The starting design is a 78-residue minibinder whose two helices lie along a helix of the target, a chemokine interleukin-8-like domain-containing protein from Salmoninae. All structures and binding effects here are computed, not measured, and may be mistaken.

Target: MKCVIKCYSFCLLFLTAFLMHRRQRCLCLKTRDRVNSSNIVQSTVHQRSAMCDHVEIVVKLKIPSKHICLNPDSKMGRRIQTKWNLKN

Starting design: SREEMIKEVEEAIIEANKLFIAAIENLNAQYRELSANTADDDDKEELFKDYMMILKAIIILHKDFMKFLKRKKRELEA

Predicted complex (target, then binder):
Amino acid sequence: MKCVIKCYSFCLLFLTAFLMHRRQRCLCLKTRDRVNSSNIVQSTVHQRSAMCDHVEIVVKLKIPSKHICLNPDSKMGRRIQTKWNLKN
Amino acid sequence: SREEMIKEVEEAIIEANKLFIAAIENLNAQYRELSANTADDDDKEELFKDYMMILKAIIILHKDFMKFLKRKKRELEA
Repeated sequence: MKCVIKCYSFCLLFLTAFLMHRRQRCLCLKTRDRVNSSNIVQSTVHQRSAMCDHVEIVVKLKIPSKHICLNPDSKMGRRIQTKWNLKN
Repeated sequence: SREEMIKEVEEAIIEANKLFIAAIENLNAQYRELSANTADDDDKEELFKDYMMILKAIIILHKDFMKFLKRKKRELEA
């Protein structure tokens, strides 16, 4: 019985470890280079930090209403960063 | 002895249920943390699908393991 319970325990640990592989310290996994600027209702620029070693740009879209990440090195990303930095 | 073997299977059933509950709690805690640290809603949806796939696999594994243990107990009691 001890052998089969140890095998079961290892199977559970293996399955739960799959999500650990997706552990991310940054807010953005994937980025887009561009969206329709008239569809952006809010932009937030997150500077480099201990949690994430690069700039992250989160925008809220009007249609569909959702948050997406923009590439900070894209033309649109650099423009948003410039505007953000002038306000702060 | 046969009686000792039956006792061991009963203890294994109890332990398997404890391990299952702990695995579900661990998976749920991981999912909550990962989801909270994901800003892109499309990425959140993909994470949720991965979480559901793993949760389903754990439930199926536990169900089949419990069937095995209960069958073993019945064989020993016969």

The binder's helices present mostly nonpolar side chains to the target's V4, I5, Y8, L12, L15 and L19. Its connecting loop and the acidic start of its second helix meet the target's L27 to R32 loop and K66 to C69 strand. Each design is built on and compared with the reference, the best design so far, which is initially the starting design.

## Design 1: position 58

In our computational screen, I58->V is predicted to leave binding about unchanged. In the binder's second helix, isoleucine touches the target's L12 and L15, while the shorter valine reaches only L15. The contact with L12 seems dispensable here, but there is no gain, so the reference stays.

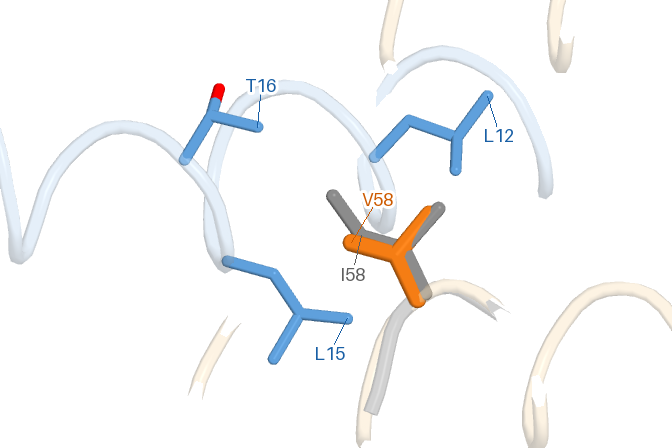
I58->V beside the target's L12, L15 and T16, with the old side chain gray, the new one orange and target residues blue. Only one of the repeated predictions is pictured each time, with dashes for its possible hydrogen bonds; the text counts only contacts that most of the models share.

## Design 2: positions 16, 53 and 61

Predicted binding with A16->M, M53->R and L61->D holds roughly steady. Methionine in the first helix adds the target's I5 to alanine's contact with Y8. In the second helix, position 53 has no lasting contact either way, and aspartate at 61 keeps the target's Y8 but loses C11. Gains and losses may cancel, and the replacements are set aside.

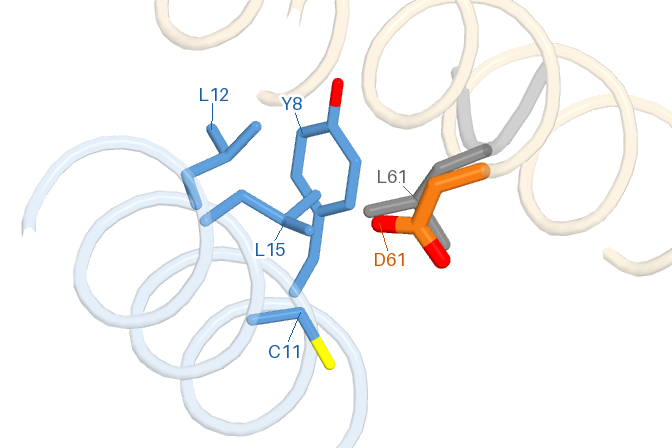
L61->D with the target's Y8, C11, L12 and L15.

## Design 3: position 47

Following L47->A, the binder is expected to bind about as strongly as before. This second-helix leucine rests against the target's R22, whereas alanine only grazes R22 and L19. The binder's D43 gains a salt bridge to the target's K30, which might compensate. The reference keeps leucine.

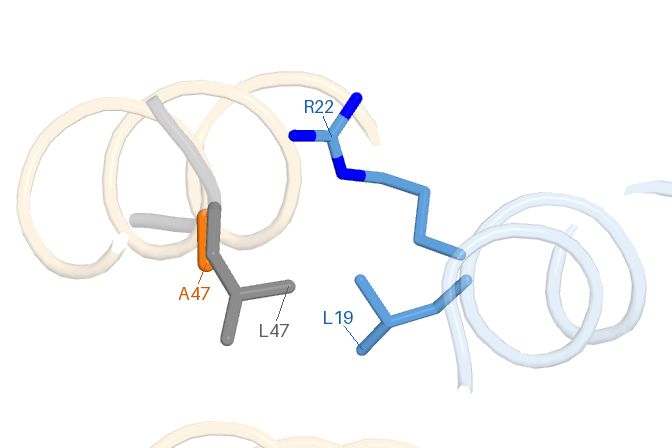
L47->A near the target's L19 and R22.

## Design 4: position 37

With N37->Q, the modelled binder grips the target about the same. Late in the first helix, asparagine skims the target's Q24, C26 and L27, and glutamine skims only C26 and L27. Neither amide is much engaged, which probably explains the indifference. Asparagine stays.

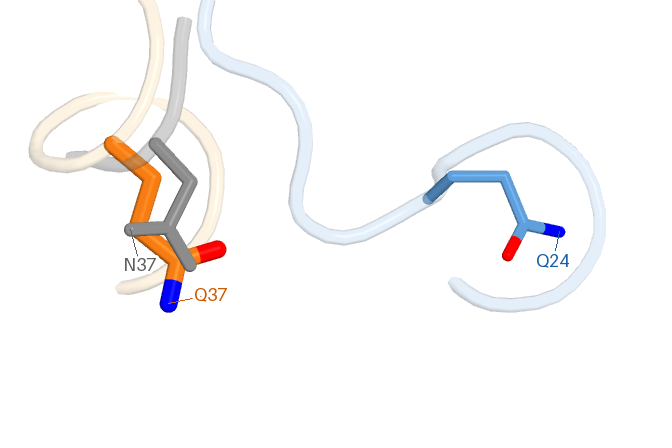
N37->Q near the target's Q24.

## Design 5: position 9

If V9->H goes ahead, the reference is predicted to be roughly matched as a binder. Both side chains touch the target's M1 from the first helix, although the binder's E8 and K72 lose their hold on it. Contacts at this tip of the target may be worth little. The reference is unchanged.

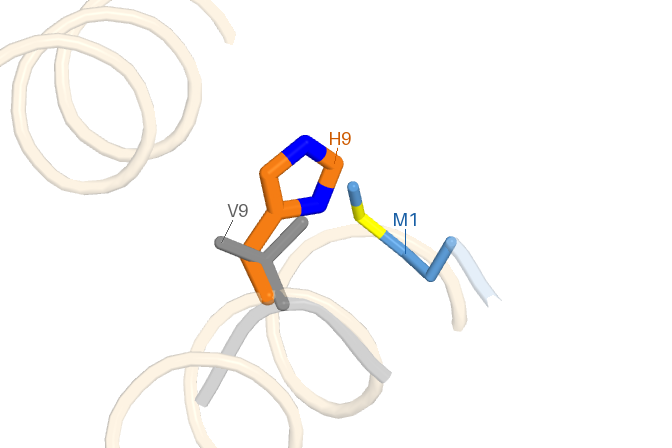
V9->H beside the target's M1.

## Design 6: positions 16, 30 and 65

Incorporating A16->I, Q30->S and F65->M is not expected to alter affinity appreciably. Isoleucine reaches the target's I5 as well as Y8, while methionine in the second helix keeps V4 and Y8 but gives up I5. One may be covering for the other.

In the first helix, Q30 hydrogen-bonds to the target's backbone at T16 and M20 and leans on L19 and M20. Serine hardly reaches that surface, so those bonds appear unnecessary in this combination. None of the replacements is kept.

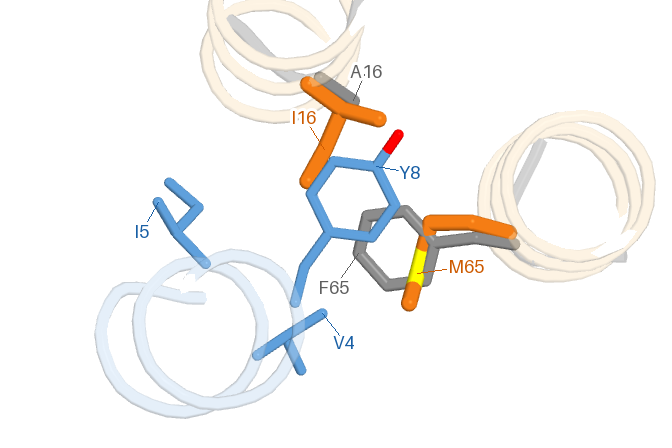
F65->M and A16->I around the target's V4, I5 and Y8.

## Design 7: position 12

Our screen predicts that A12->D leaves binding much as it was. The first-helix alanine sits against the target's M1, while aspartate only brushes M1, V4 and I5. A charge is usually costly beside nonpolar groups, but this one may stay exposed to water. Alanine remains.

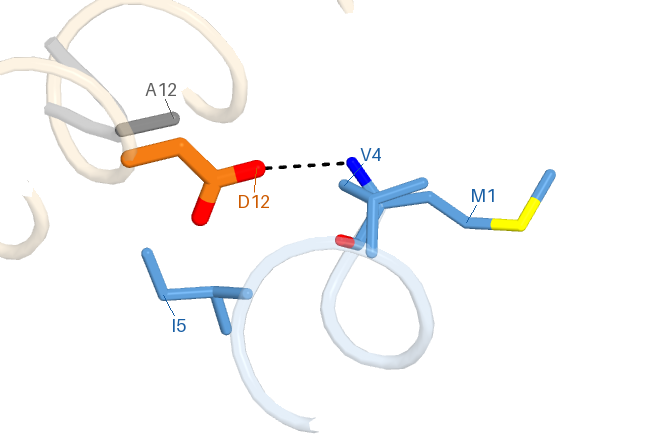
A12->D near the target's M1, V4 and I5.

## Design 8: positions 40, 46 and 54

Binding with D40->S, E46->D and I54->V is predicted to improve. In the binder's loop, serine trades a hydrogen bond to the target's C69 backbone for close contact with I68 and C69. In the second helix, D46 preserves the salt bridge to the target's K30 and now also nestles against it. V54 keeps the target's L15 and F18 but releases L19.

The binder's D43 also gains a hydrogen bond to the target's L29 backbone. Smaller side chains may allow a closer fit, though no single replacement can be credited. This design becomes the reference.

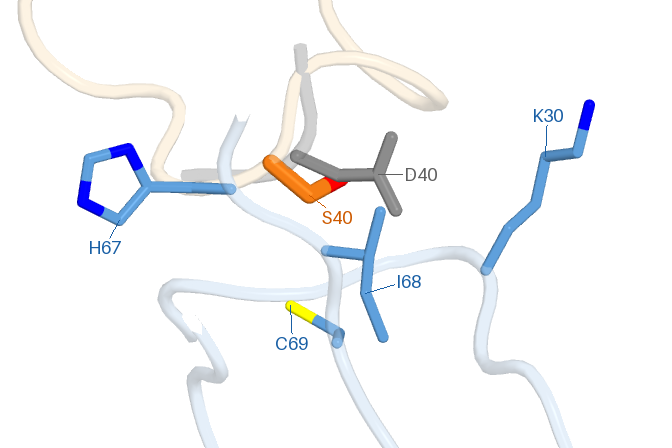
D40->S with the target's K30, H67, I68 and C69.

## Design 9: positions 40, 51 and 62

Following S40->M, Y51->I and H62->V, the binder is predicted to bind far more weakly. Methionine adds the target's H67 to serine's contacts. In the second helix, however, isoleucine loses tyrosine's contact with the target's L19, and valine still touches Y8 but cannot make histidine's hydrogen bond to it.

That bond also vanished in design 2 without a net penalty, so it is unlikely to be the whole explanation. All three replacements are dropped.

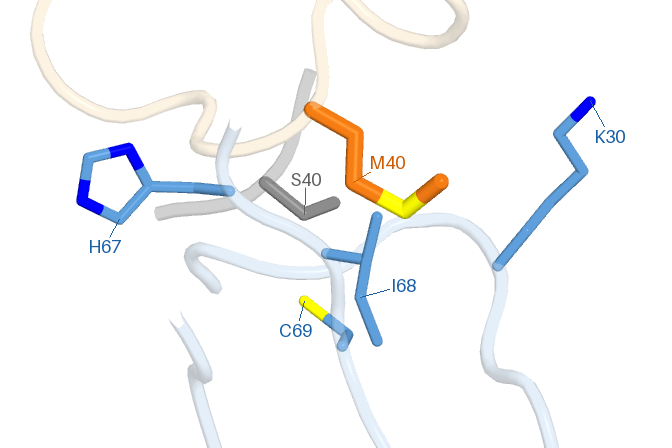
S40->M with the target's K30, H67, I68 and C69.

## Design 10: positions 11, 30 and 44

With E11->D, Q30->N and K44->A, the modelled binder grips the target better. Positions 11 and 44 make no persistent target contact before or after. Asparagine gives up glutamine's hydrogen bond to the target's T16 backbone and its contact with L19, settling against M20.

Meanwhile the binder's L34 gains the target's M20, and its L47 gains the target's L19. Better nonpolar packing is a plausible cause, but the replacements' shares cannot be separated. All three enter the reference.

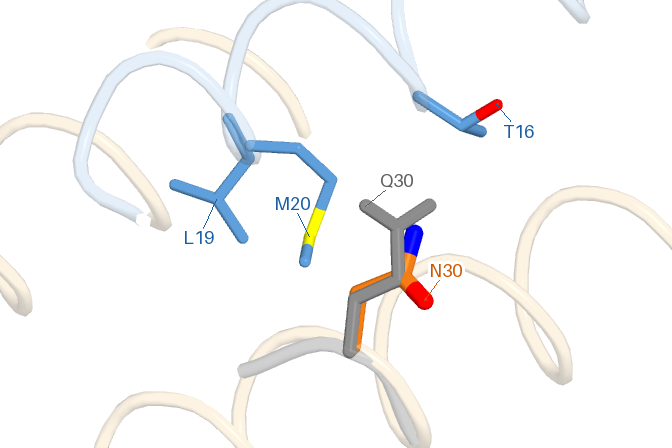
Q30->N beside the target's T16, L19 and M20.

## Design 11: positions 43, 61 and 65

If D43->E, L61->K and F65->L go ahead, the reference is expected to be the better binder by far. The longer glutamate shifts position 43's hydrogen bonds from the target's backbone at L29 and K30 to C28 and L29. The binder's D41 also loses a hydrogen bond to the target's H67.

Farther along the second helix, lysine touches the target's C11 but not Y8, and leucine retains Y8 without V4 or I5. Either the shifted bonds or the thinner packing could be responsible. The reference stands.

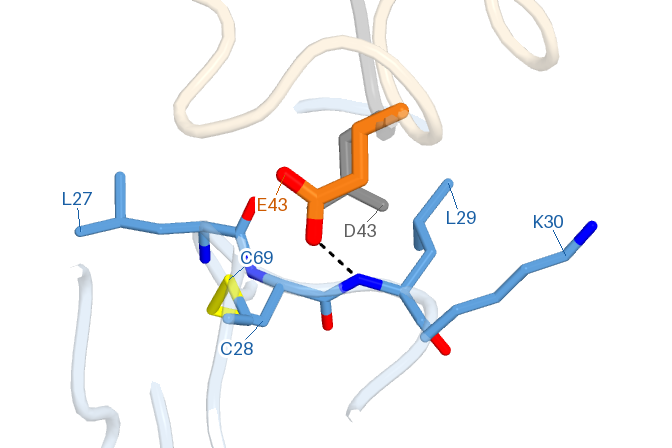
D43->E with the target's L27, C28, L29, K30 and C69.

## Design 12: positions 9, 16 and 30

Incorporating V9->W, A16->K and N30->L is predicted to reduce affinity sharply. The binder shifts its pose, and these first-helix positions lose their respective contacts with the target's M1, Y8 and M20. Position 16 tolerated methionine and isoleucine, so lysine's charge is a more likely problem than size alone. Once the whole binder moves, though, blame is hard to assign. Nothing is carried forward.

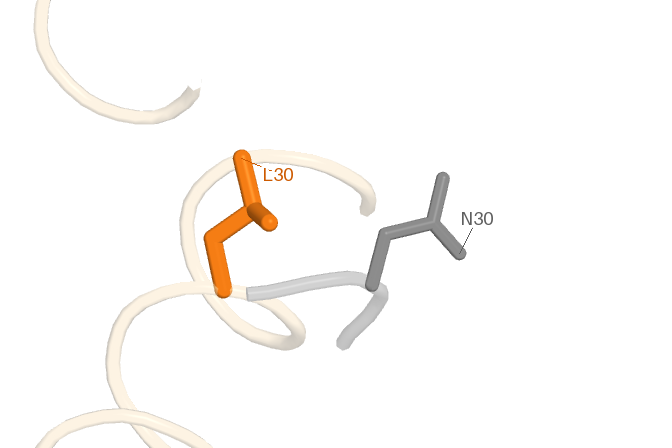
N30->L with the old binder laid onto the new pose and no target residue close enough to draw.

## Design 13: positions 30, 43 and 46

In the computational screen, N30->V, D43->M and D46->Q are predicted to weaken binding greatly. Valine touches the target's L19 as well as M20. Methionine lies against the target's Q24, C28 and L29 but lacks aspartate's hydrogen bonds to the backbone. Glutamine meets the target's L29 and forfeits the salt bridge to K30.

The binder's D41 again loses a bond to the target's H67. The added packing seems a poor substitute for these polar links, and the reference is retained.

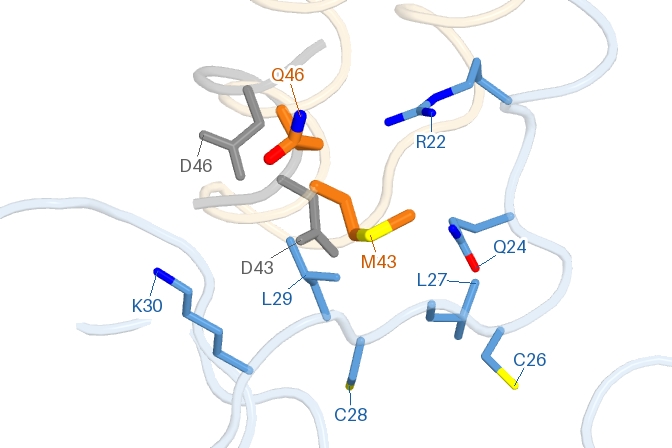
D43->M and D46->Q along the target's R22, Q24 and C26 to K30.

## Design 14: positions 19, 20 and 42

Computed binding with L19->F, F20->Y and D42->Q worsens greatly. In the first helix, phenylalanine at 19 keeps the target's S9 but exchanges Y8 for I5, while position 20 only grazes Y8 and L12 in either form. At the start of the second helix, neutral glutamine loses the salt bridge to the target's R32. The ring's fit, the missing charge or both may matter. The replacements are discarded.

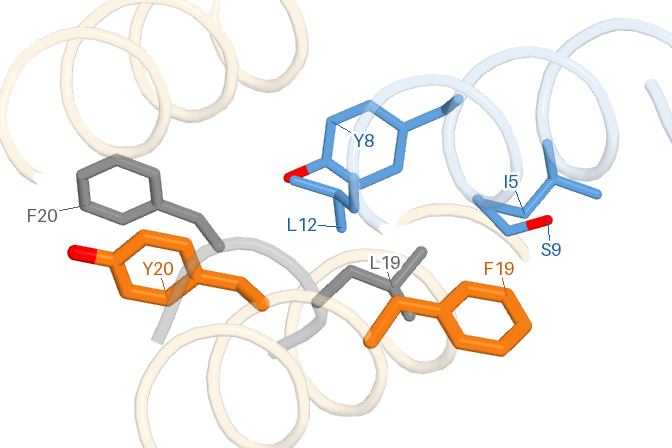
L19->F and F20->Y near the target's I5, Y8, S9 and L12.

## Design 15: positions 19, 43 and 46

Following L19->F, D43->A and D46->N, the binder is expected to bind much more weakly. Phenylalanine again swaps the target's Y8 for I5. Alanine loses the hydrogen bonds to the target's L29 and K30 and just brushes L27. Asparagine touches the target's L29 but cannot form the salt bridge to K30.

Both designs with F19 also remove acidic side chains, so the ring's own effect is unresolved. The reference stays.

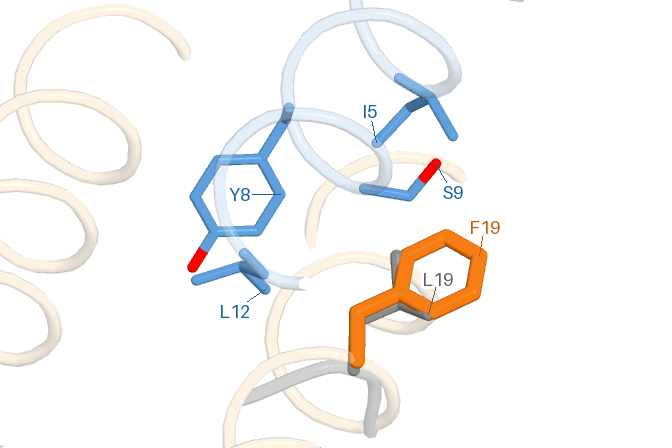
L19->F by the target's I5, Y8, S9 and L12, with the old binder laid onto the new pose.

## Design 16: position 34

With L34->I, the predicted grip on the target is about the same. Isoleucine keeps this first-helix position's contacts with the target's L19, M20 and R23 and adds R22. The patch apparently accepts either shape of nonpolar side chain, and leucine is retained.

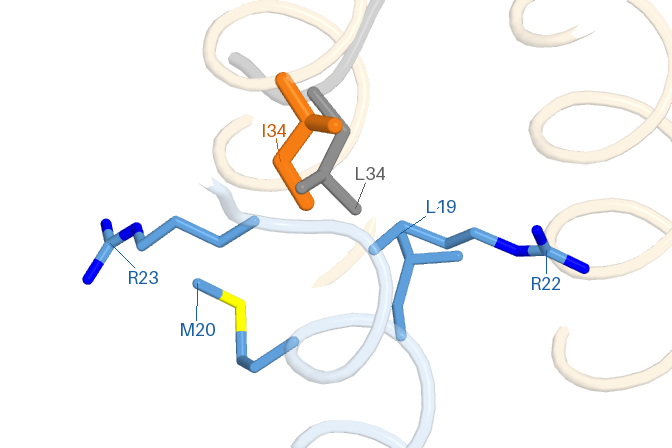
L34->I against the target's L19, M20, R22 and R23.

## Design 17: position 41

If D41->N goes ahead, the reference is predicted to remain the better binder. Both residues, at the start of the second helix, touch the target's K66 and hydrogen-bond to the H67 backbone, so the contacts do not explain the loss. Aspartate's negative charge may be favorable near the target's lysine even without a salt bridge. D41 stays.

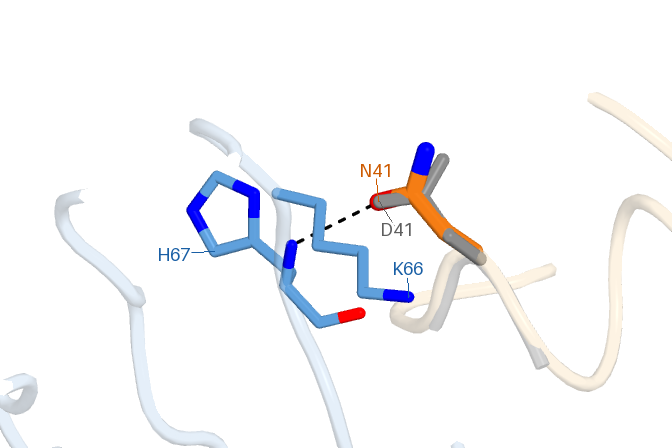
D41->N beside the target's K66 and H67.

## Design 18: position 39

Incorporating A39->V is predicted to boost affinity. The loop alanine rests against the target's L27, whereas valine only skims L27 and H67, and the binder's S40 loses the target's I68 and C69. These changes do not account for the gain, though a branched side chain might steady the loop. This design becomes the reference.

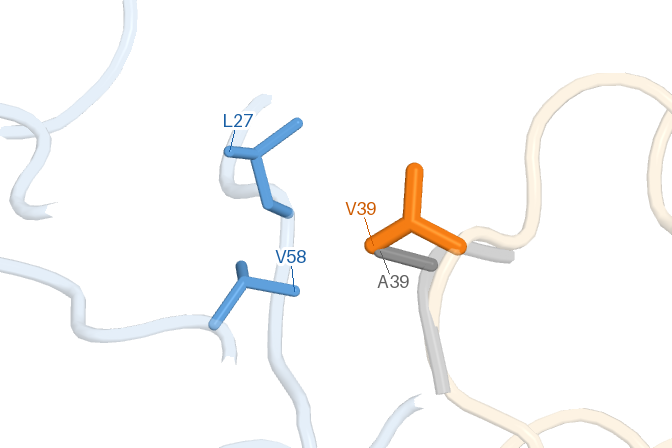
A39->V near the target's L27 and V58.

## What the predictions favor

The best design overall is design 18, which carries E11->D, Q30->N, A39->V, D40->S, K44->A, E46->D and I54->V. It is predicted to bind far better than the start, with a confidently modelled interface.

Final design: SREEMIKEVEDAIIEANKLFIAAIENLNANYRELSANTVSDDDAEDLFKDYMMVLKAIIILHKDFMKFLKRKKRELEA

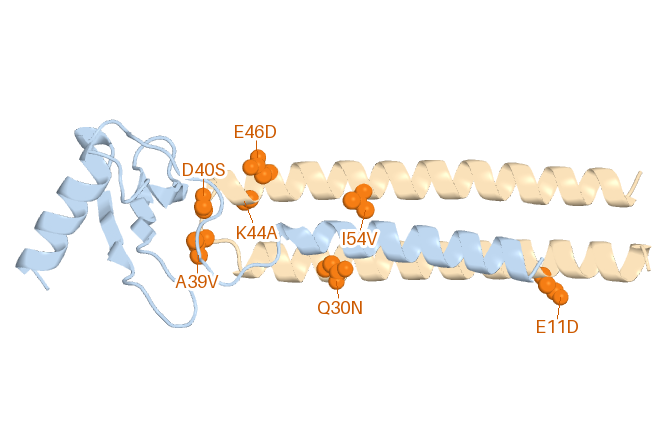
The final complex, with the target pale blue, the binder pale orange and side chains that differ from the start shown as orange spheres.

Along the target's helix, the predictions favor a mostly nonpolar surface. The binder's L19, L61, H62 and F65 surround the target's Y8, its V54 and I58 cover L15, and its L27, L34, L47 and Y51 meet the target's L19. Compact N30 and S40 belong to improving combinations, and valine at 39 helps on its own. Single replacements at binder positions 9, 12, 34, 37, 47 and 58 make little difference.

At the target's loop and strand, the predictions favor short acidic side chains. The binder's D41 bonds to H67, D42 pairs with R32, D43 holds the L29 and K30 backbone, and D46 pairs with K30. Nearby, its D50 pairs with the target's R22.

The clearest thing to avoid is neutralizing this acidic stretch, with D41 supported by a single replacement and positions 42, 43 and 46 only by combinations. Combinations also counsel caution with glutamate at 43, phenylalanine at 19, lysine at 16 or 61, leucine or valine at 30, and replacing Y51 and H62 together.